# Designing a minibinder against a probable inosine/xanthosine triphosphatase

The target is the probable inosine/xanthosine triphosphatase of *Saccharolobus islandicus*.

Target sequence: MVTIALGSKNPVKINATKEALDVLKLNWDLIGIEVDSGVDKQPFCDQTYVGARNRALNVIRVTNADIGLGIEGGVCNVYGKFIANAVVYVITKEGLENFAISSSFTLPSSMVSLILQGKELGEASDIIFKTNNSKTKEGAIGLLTNNVINRKMLYVQPIVLALYPIYNTMINNTPF

Starting binder: METVRYRVRNKYGDEYLVYVPVEDAKKSDLEIYVLDDGRGTYAVVIVDDELRMFPVELTRRRR

In silico complex, binder last:
Amino acid sequence: MVTIALGSKNPVKINATKEALDVLKLNWDLIGIEVDSGVDKQPFCDQTYVGARNRALNVIRVTNADIGLGIEGGVCNVYGKFIANAVVYVITKEGLENFAISSSFTLPSSMVSLILQGKELGEASDIIFKTNNSKTKEGAIGLLTNNVINRKMLYVQPIVLALYPIYNTMINNTPF
Amino acid sequence: METVRYRVRNKYGDEYLVYVPVEDAKKSDLEIYVLDDGRGTYAVVIVDDELRMFPVELTRRRR
């Protein structure tokens, strides 16, 4: 029985991981454990990757899991715009590492201003849309897209992408 | 070309020089931030709801 540990107790991340395993038809045991990301609570660019990797590394260290998984959301300037996305990082106990990055979406300048003033993305989103606790619900992506795309949907694809070196046996021992 | 010099501190207290074009520096809604994103340190300037990025020059490291 394969055990996969997610370095978070966030229910949206847990449910996205369950959905990814379901669509892959993988009968793995999932446990969620809160771990330190080692980065700011609002990471930027490379910090987002570092946070995701730290969560995967920390969760596999503190569990007897076969696979450690880290998911970190962040913001980055790309081509003159600030975007939001998430990084998913995978580590196996045998030392295989991989990652994927979610779809990215631009943020309005008013939201960027609040983030640069020290707000997290969820806080900035709540201020602009006059909502509460969106970080555990639809998130900025849901509010911006009228809930056509939500945070769970944002995480499922990169989880599937990050895991493929483990489940896709057609890859002929090519190093990553 | 012609710029206005600003002294800007990041959230860690480090001080930087940022050179902003005069046309942007004239605007009353000008915002200037210094961001370190793990790839580097640069200025983010917001004016008329547009974002621009400029290089920075470290002048004092705090802590």

Every structure and outcome here is a computed prediction, not a measurement.

## 1. K11N and Y33I

With binder mutations K11N and Y33I, the predicted interface is far worse than that of the baseline, meaning the best design so far. Originally, loop residue K11 forms a salt bridge with target D40, while Y33, on strand 3, lies against target L116 and Q117 and hydrogen-bonds to the latter. The mutant cannot be placed reliably on the target. Either change could be responsible, and both are dropped.

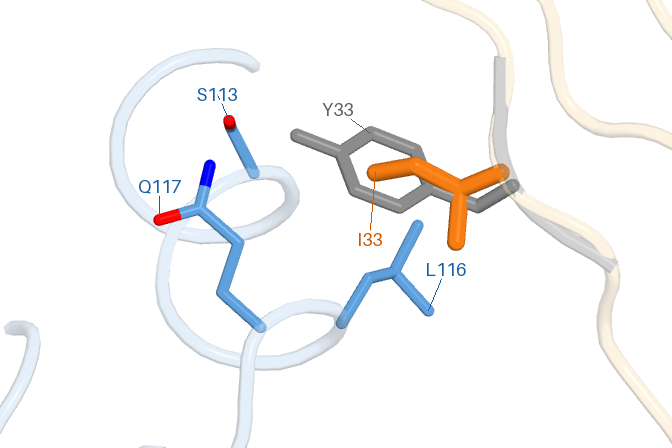
Y33I beside target S113, L116 and Q117, with the old side chain gray, the new one orange and target residues blue. In every panel, a dashed line is a polar contact in that particular model; the text counts only contacts that most of the models share.

## 2. Y33F

Y33F presumably makes the binder slightly superior to the baseline in modelled binding. Phenylalanine gives up the hydrogen bond to target Q117 but still rests against L116 and Q117, suggesting that the ring matters more than the hydroxyl. This mutant becomes the baseline.

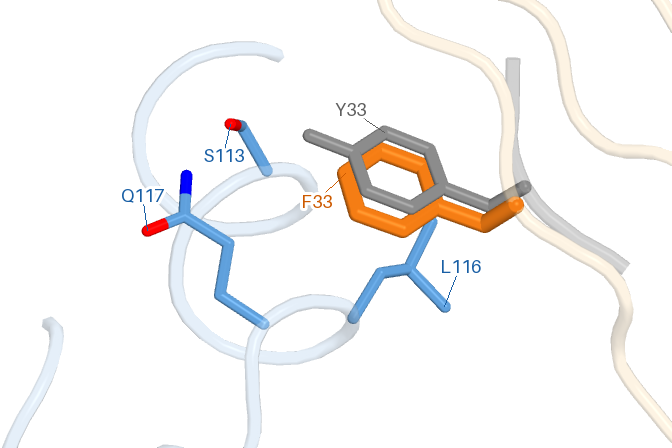
Y33F beside target S113, L116 and Q117.

## 3. F33Y and M53P

The binder receives F33Y and M53P, and predicted binding declines. M53, on strand 5, touches target N77 and F82 in the baseline, whereas the mutant has no dependable pose. Tyrosine at 33 costs little alone, so proline is the likelier cause, perhaps because it lacks the backbone NH that strands use to pair. The baseline stays.

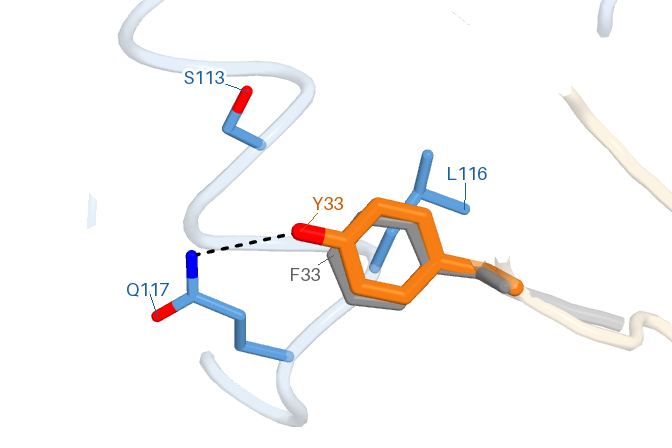
F33Y beside target S113, L116 and Q117.

## 4. G38N

The computed interface for G38N is worse than the baseline's. The loop glycine only grazes target D46, and asparagine hydrogen-bonds to it. However, binder K11, L35 and D37 lose their respective contacts with target D40, F44 and C45, which may outweigh the new bond. Glycine stays.

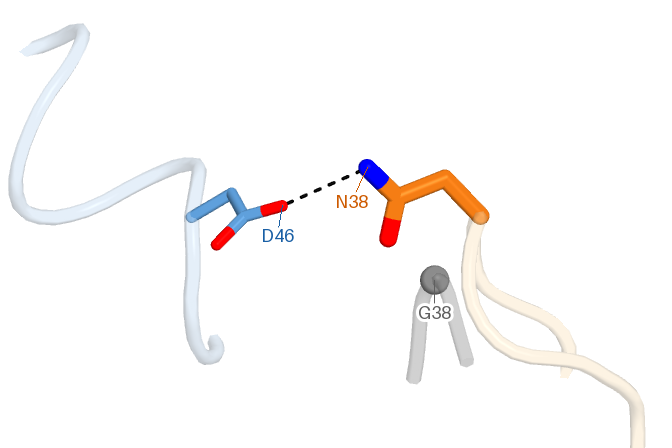
G38N near target D46, with the old binder laid onto the new pose.

## 5. L51I and M53N

L51I and M53N together are expected to make the binder superior to the baseline. On strand 5, L51 contacts target S109 and V112, while I51 contacts F82 and V112, a more hydrophobic pair. N53 replaces methionine's packing against target N77 and F82 with a hydrogen bond to N77.

Nearby, binder I46 reaches target V112, and binder D49 exchanges a backbone hydrogen bond to target S109 for a side-chain one. This mutant alone cannot divide the credit, and both mutations carry forward.

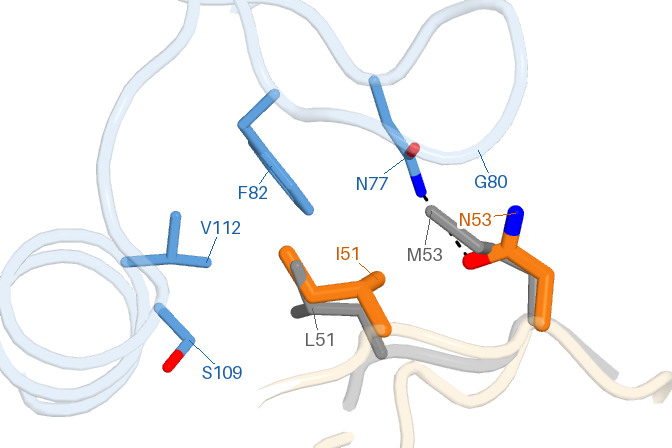
L51I and M53N among target N77, G80, F82, S109 and V112.

## 6. I51L

The mutation I51L brings a decline in predicted binding. Leucine keeps isoleucine's contacts with target F82 and V112 and adds S109, but binder I46 loses target V112 and binder D49 loses its hydrogen bond to S109. With N53 held constant, isoleucine is favored, possibly because its β-branched shape seats these neighbors better. I51 stays.

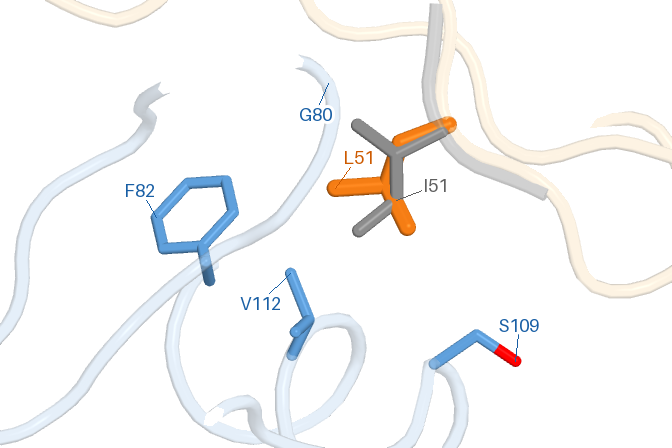
I51L among target G80, F82, S109 and V112.

## 7. F33L

The modelled interface for F33L is far worse than the baseline's. Phenylalanine covers target L116 and Q117, but with leucine no convincing bound arrangement emerges. Hydrophobicity alone seems insufficient here without a broad, flat ring. F33 stays.

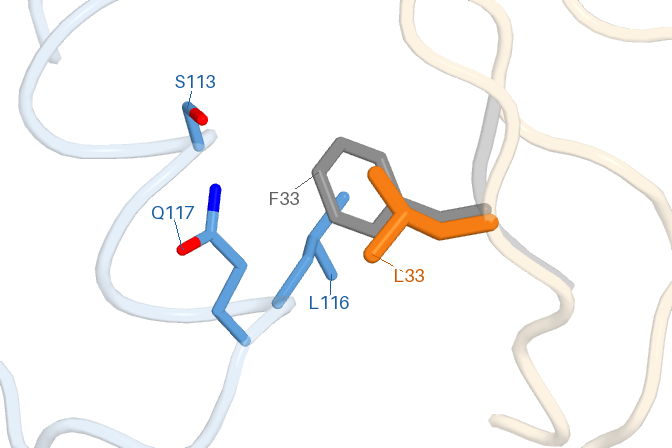
F33L beside target S113, L116 and Q117.

## 8. K11R, D29N and E57R

K11R, D29N and E57R leave the binder about on par with the baseline in predicted binding. Arginine preserves lysine's positive charge and its salt bridge to target D40. Binder positions 29, in a loop, and 57, on strand 6, make no lasting target contact before or after. None is kept.

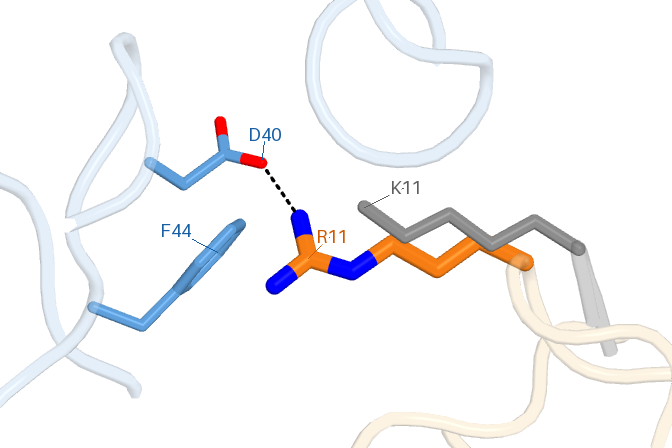
K11R near target D40 and F44.

## 9. R5K and K11R

The binder takes R5K and K11R, with essentially no change in computed binding. Position 5, on strand 1, stays out of the interface, and position 11 still pairs with target D40. Binder Y12 gains a hydrogen bond to D40, and binder D36 and D37 gain backbone hydrogen bonds to target Q47 and D46. These additions bring no evident benefit, and the baseline stays.

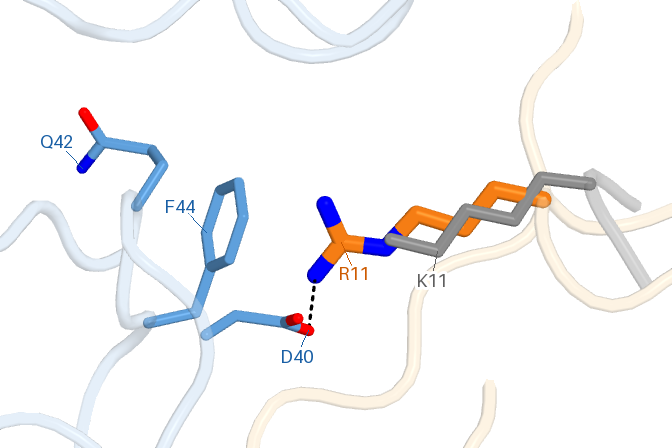
K11R near target D40, Q42 and F44.

## 10. K11R and D29N

The predicted interface for K11R with D29N is likely equal to the baseline's. The salt bridge to target D40 survives, and the charge removed at binder position 29 has no steady partner on the target. Neither mutation is kept.

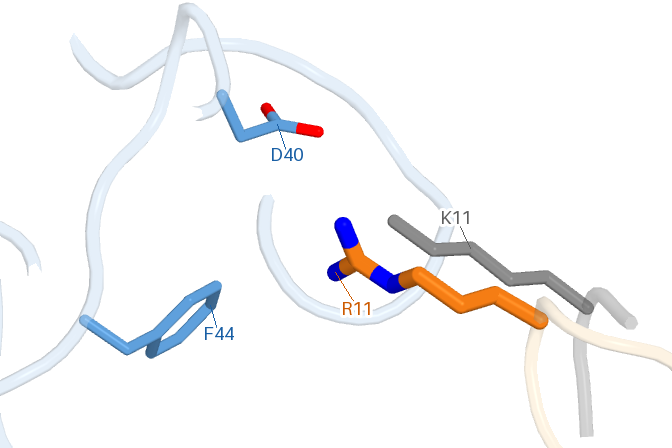
K11R near target D40 and F44.

## 11. Y6F and D29N

Y6F and D29N are expected to leave binding roughly level with the baseline. Neither position 6, on strand 1, nor position 29 engages the target consistently in either form, which probably explains the indifference. The baseline stays.

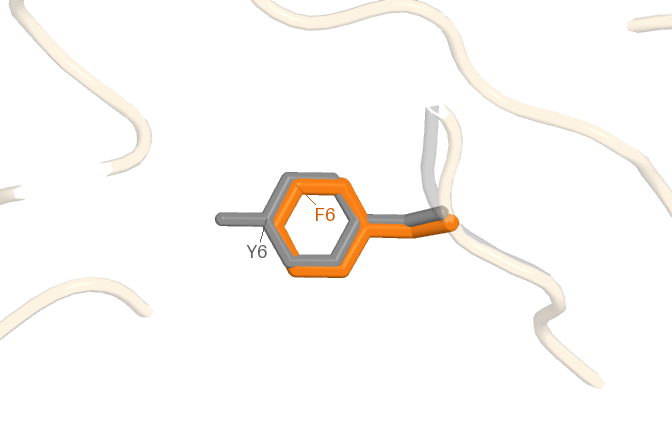
Y6F, with no target residue close enough to be drawn.

## 12. K11R and R52H

K11R and R52H are introduced, and predicted binding hardly moves. Position 11 again pairs with target D40, and position 52, on strand 5, remains outside the interface. Binder F33 gains contact with target S113, while binder I46 loses target V112. Neither mutation carries forward.

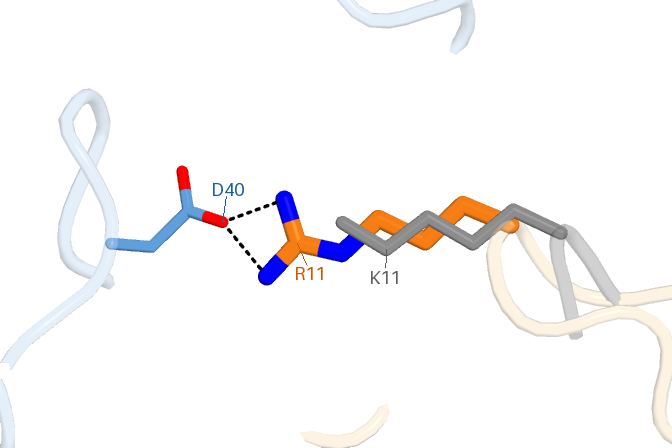
K11R near target D40.

## 13. S28G, L35Y and V44F

The computed interface for S28G, L35Y and V44F is far worse than the baseline's. Beforehand, loop residue S28 has no stable target contact, L35 (strand 3) meets target F44, F82 and L116, and V44 (strand 4) meets the last two. The mutant has no reliable pose. Larger rings may crowd this hydrophobic patch, but no mutation is isolated, and all are dropped.

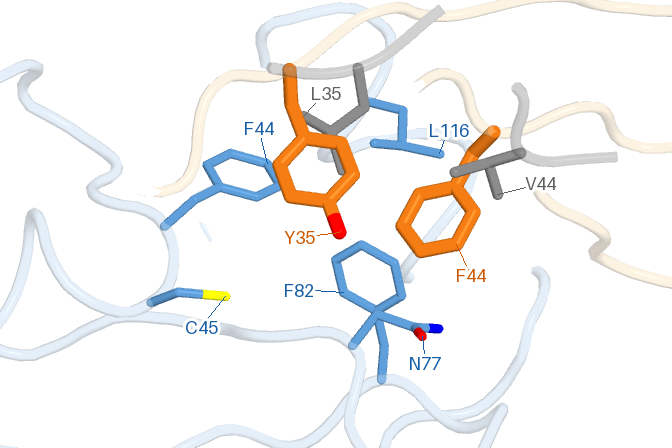
V44F and L35Y among target F44, C45, N77, F82 and L116.

## 14. Y42V and I46H

Y42V and I46H make the binder far inferior to the baseline in modelled binding. On the baseline's strand 4, Y42 hydrogen-bonds to target N77 and I46 sits against target V112 and S113. The mutant's placement is uncertain. Valine cannot supply that bond, and histidine brings polarity to a packing site, so either could be at fault. Both are dropped.

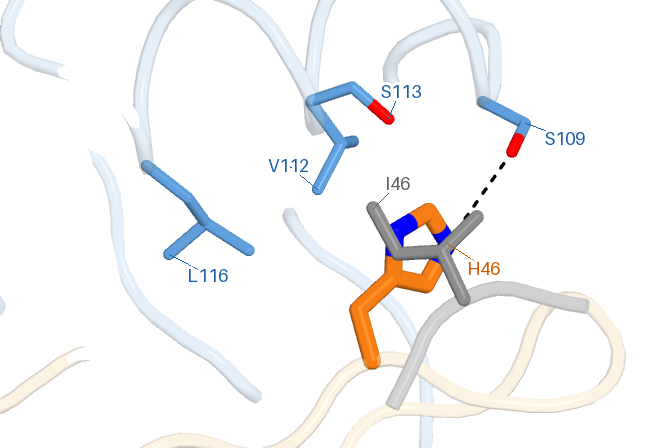
I46H beside target S109, V112, S113 and L116.

## 15. K11R, Y12K and F54Y

The binder receives K11R, Y12K and F54Y, and predicted binding improves slightly. Position 11 leaves its salt bridge with target D40 to lie against target G118, and binder F33 picks up target S113. Positions 12, in the loop, and 54, on strand 5, lack steady target contacts before and after. Earlier mutants containing K11R are neutral, so it cannot take the credit alone. All three join the baseline.

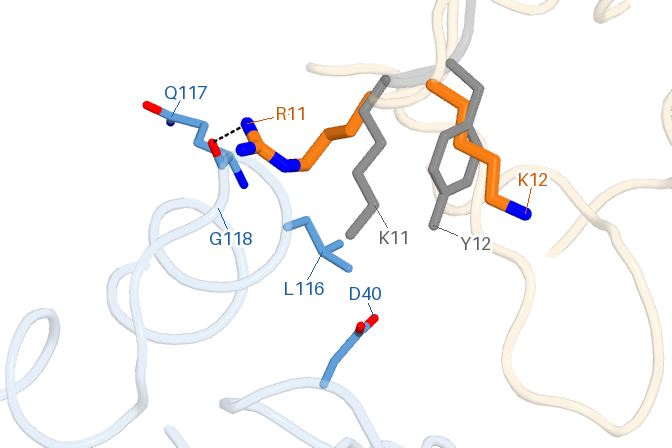
K11R and Y12K with target D40, L116, Q117 and G118.

## 16. L35F

The predicted interface for L35F is likely equal to the baseline's. Phenylalanine touches target F44, F82 and L116 just as leucine does, so a ring can apparently fit here. Binder Y42 gains packing against target N77, while binder D37 loses target F44. L35 stays.

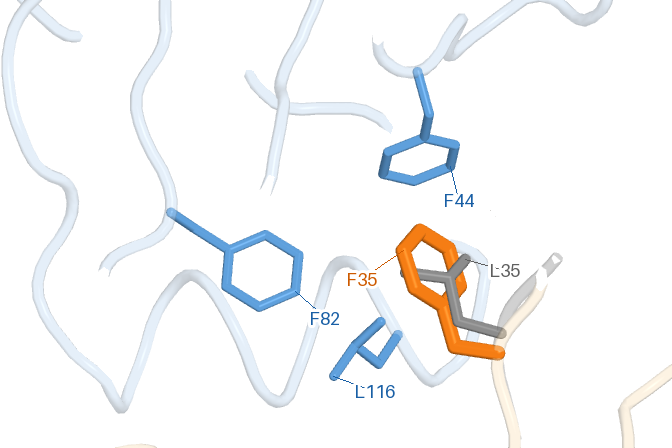
L35F among target F44, F82 and L116.

## 17. I46F

I46F is expected to make the binder inferior to the baseline. The ring extends isoleucine's contacts with target V112 and S113 to S109 and L116, but binder F33 loses S113 and binder D49 loses its hydrogen bond to S109. The added bulk may displace its neighbors. I46 stays.

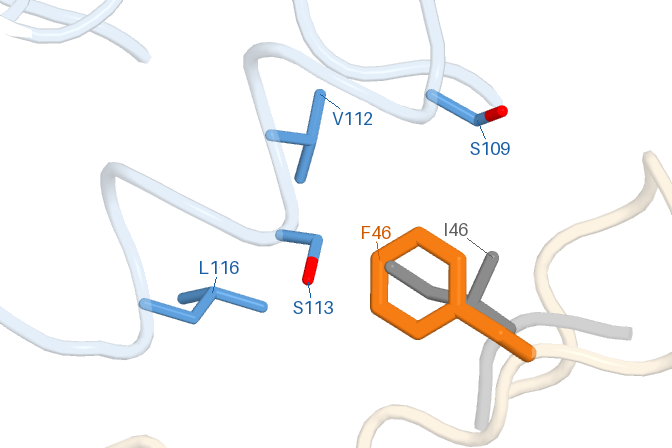
I46F beside target S109, V112, S113 and L116.

## 18. F33Y

The mutation F33Y yields no appreciable change in predicted binding. Tyrosine still packs against target L116 and Q117, and now hydrogen-bonds to S113 and Q117. Binder R11, D37 and I46 lose target G118, F44 and V112, respectively, perhaps offsetting those bonds. Phenylalanine's earlier slight edge seems to depend on context. F33 stays.

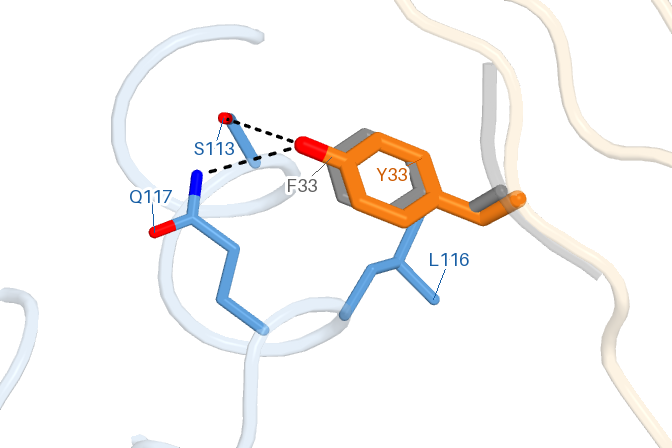
F33Y beside target S113, L116 and Q117.

## 19. Y6F and T59V

The modelled interface for Y6F with T59V is about equal to the baseline's. Each removes a hydroxyl, on strands 1 and 6, at a position with no persistent target contact before or after. Neither is kept.

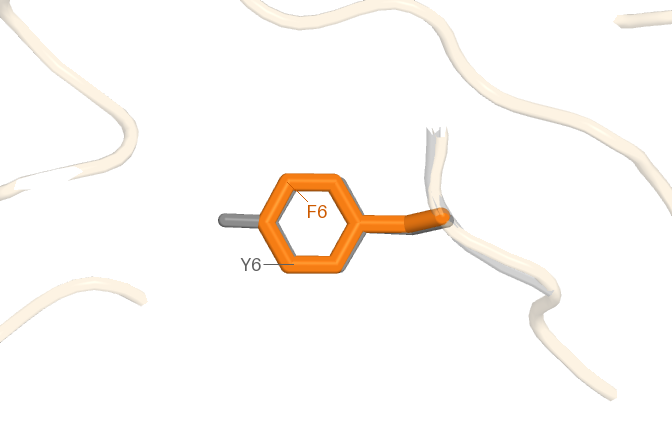
Y6F, with no target residue near enough to be drawn.

## What the target wants from a binder

The best design is mutant 15, which carries K11R, Y12K, Y33F, L51I, M53N and F54Y. Its predicted binding is far better than the starting binder's, although confidence in the modelled interface is moderate.

Final binder: METVRYRVRNRKGDEYLVYVPVEDAKKSDLEIFVLDDGRGTYAVVIVDDEIRNYPVELTRRRR

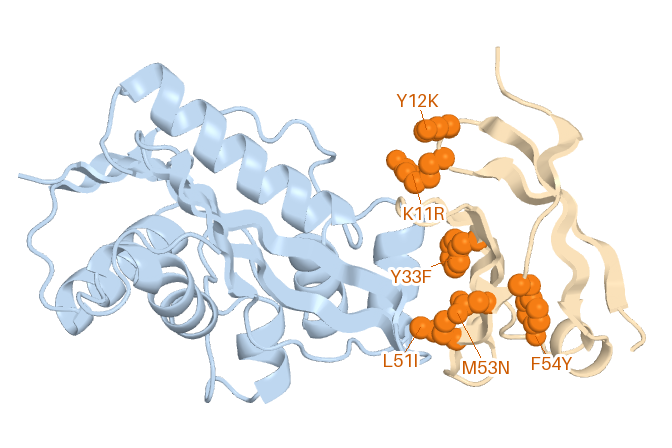
The whole final complex, with the target pale blue, the binder pale orange and side chains that differ from the start as orange spheres.

The predictions favor a hydrophobic strand face covering target F44, F82, V112 and L116. Binder position 33 does best with an aromatic ring, either phenylalanine or tyrosine. Position 35 accepts leucine or phenylalanine, while isoleucine is preferred to phenylalanine at 46 and to leucine at 51. Binder V44 completes this face, though it is never varied alone.

Polar contacts border the patch: binder R39, Y42 and N53 hydrogen-bond to target N77, binder E31 to target S113, and binder D49 to target S109. Their individual worth is untested. Binder position 11 accepts lysine or arginine, and the changes tried away from the interface seem to matter little.

The predictions argue against an aliphatic residue at 33, asparagine in place of G38 and, probably, proline at 53. They also disfavor Y42V with I46H, and the combination of S28G, L35Y and V44F. Above all, they favor side chains that fit alongside their neighbors over ones that add contacts at those neighbors' expense.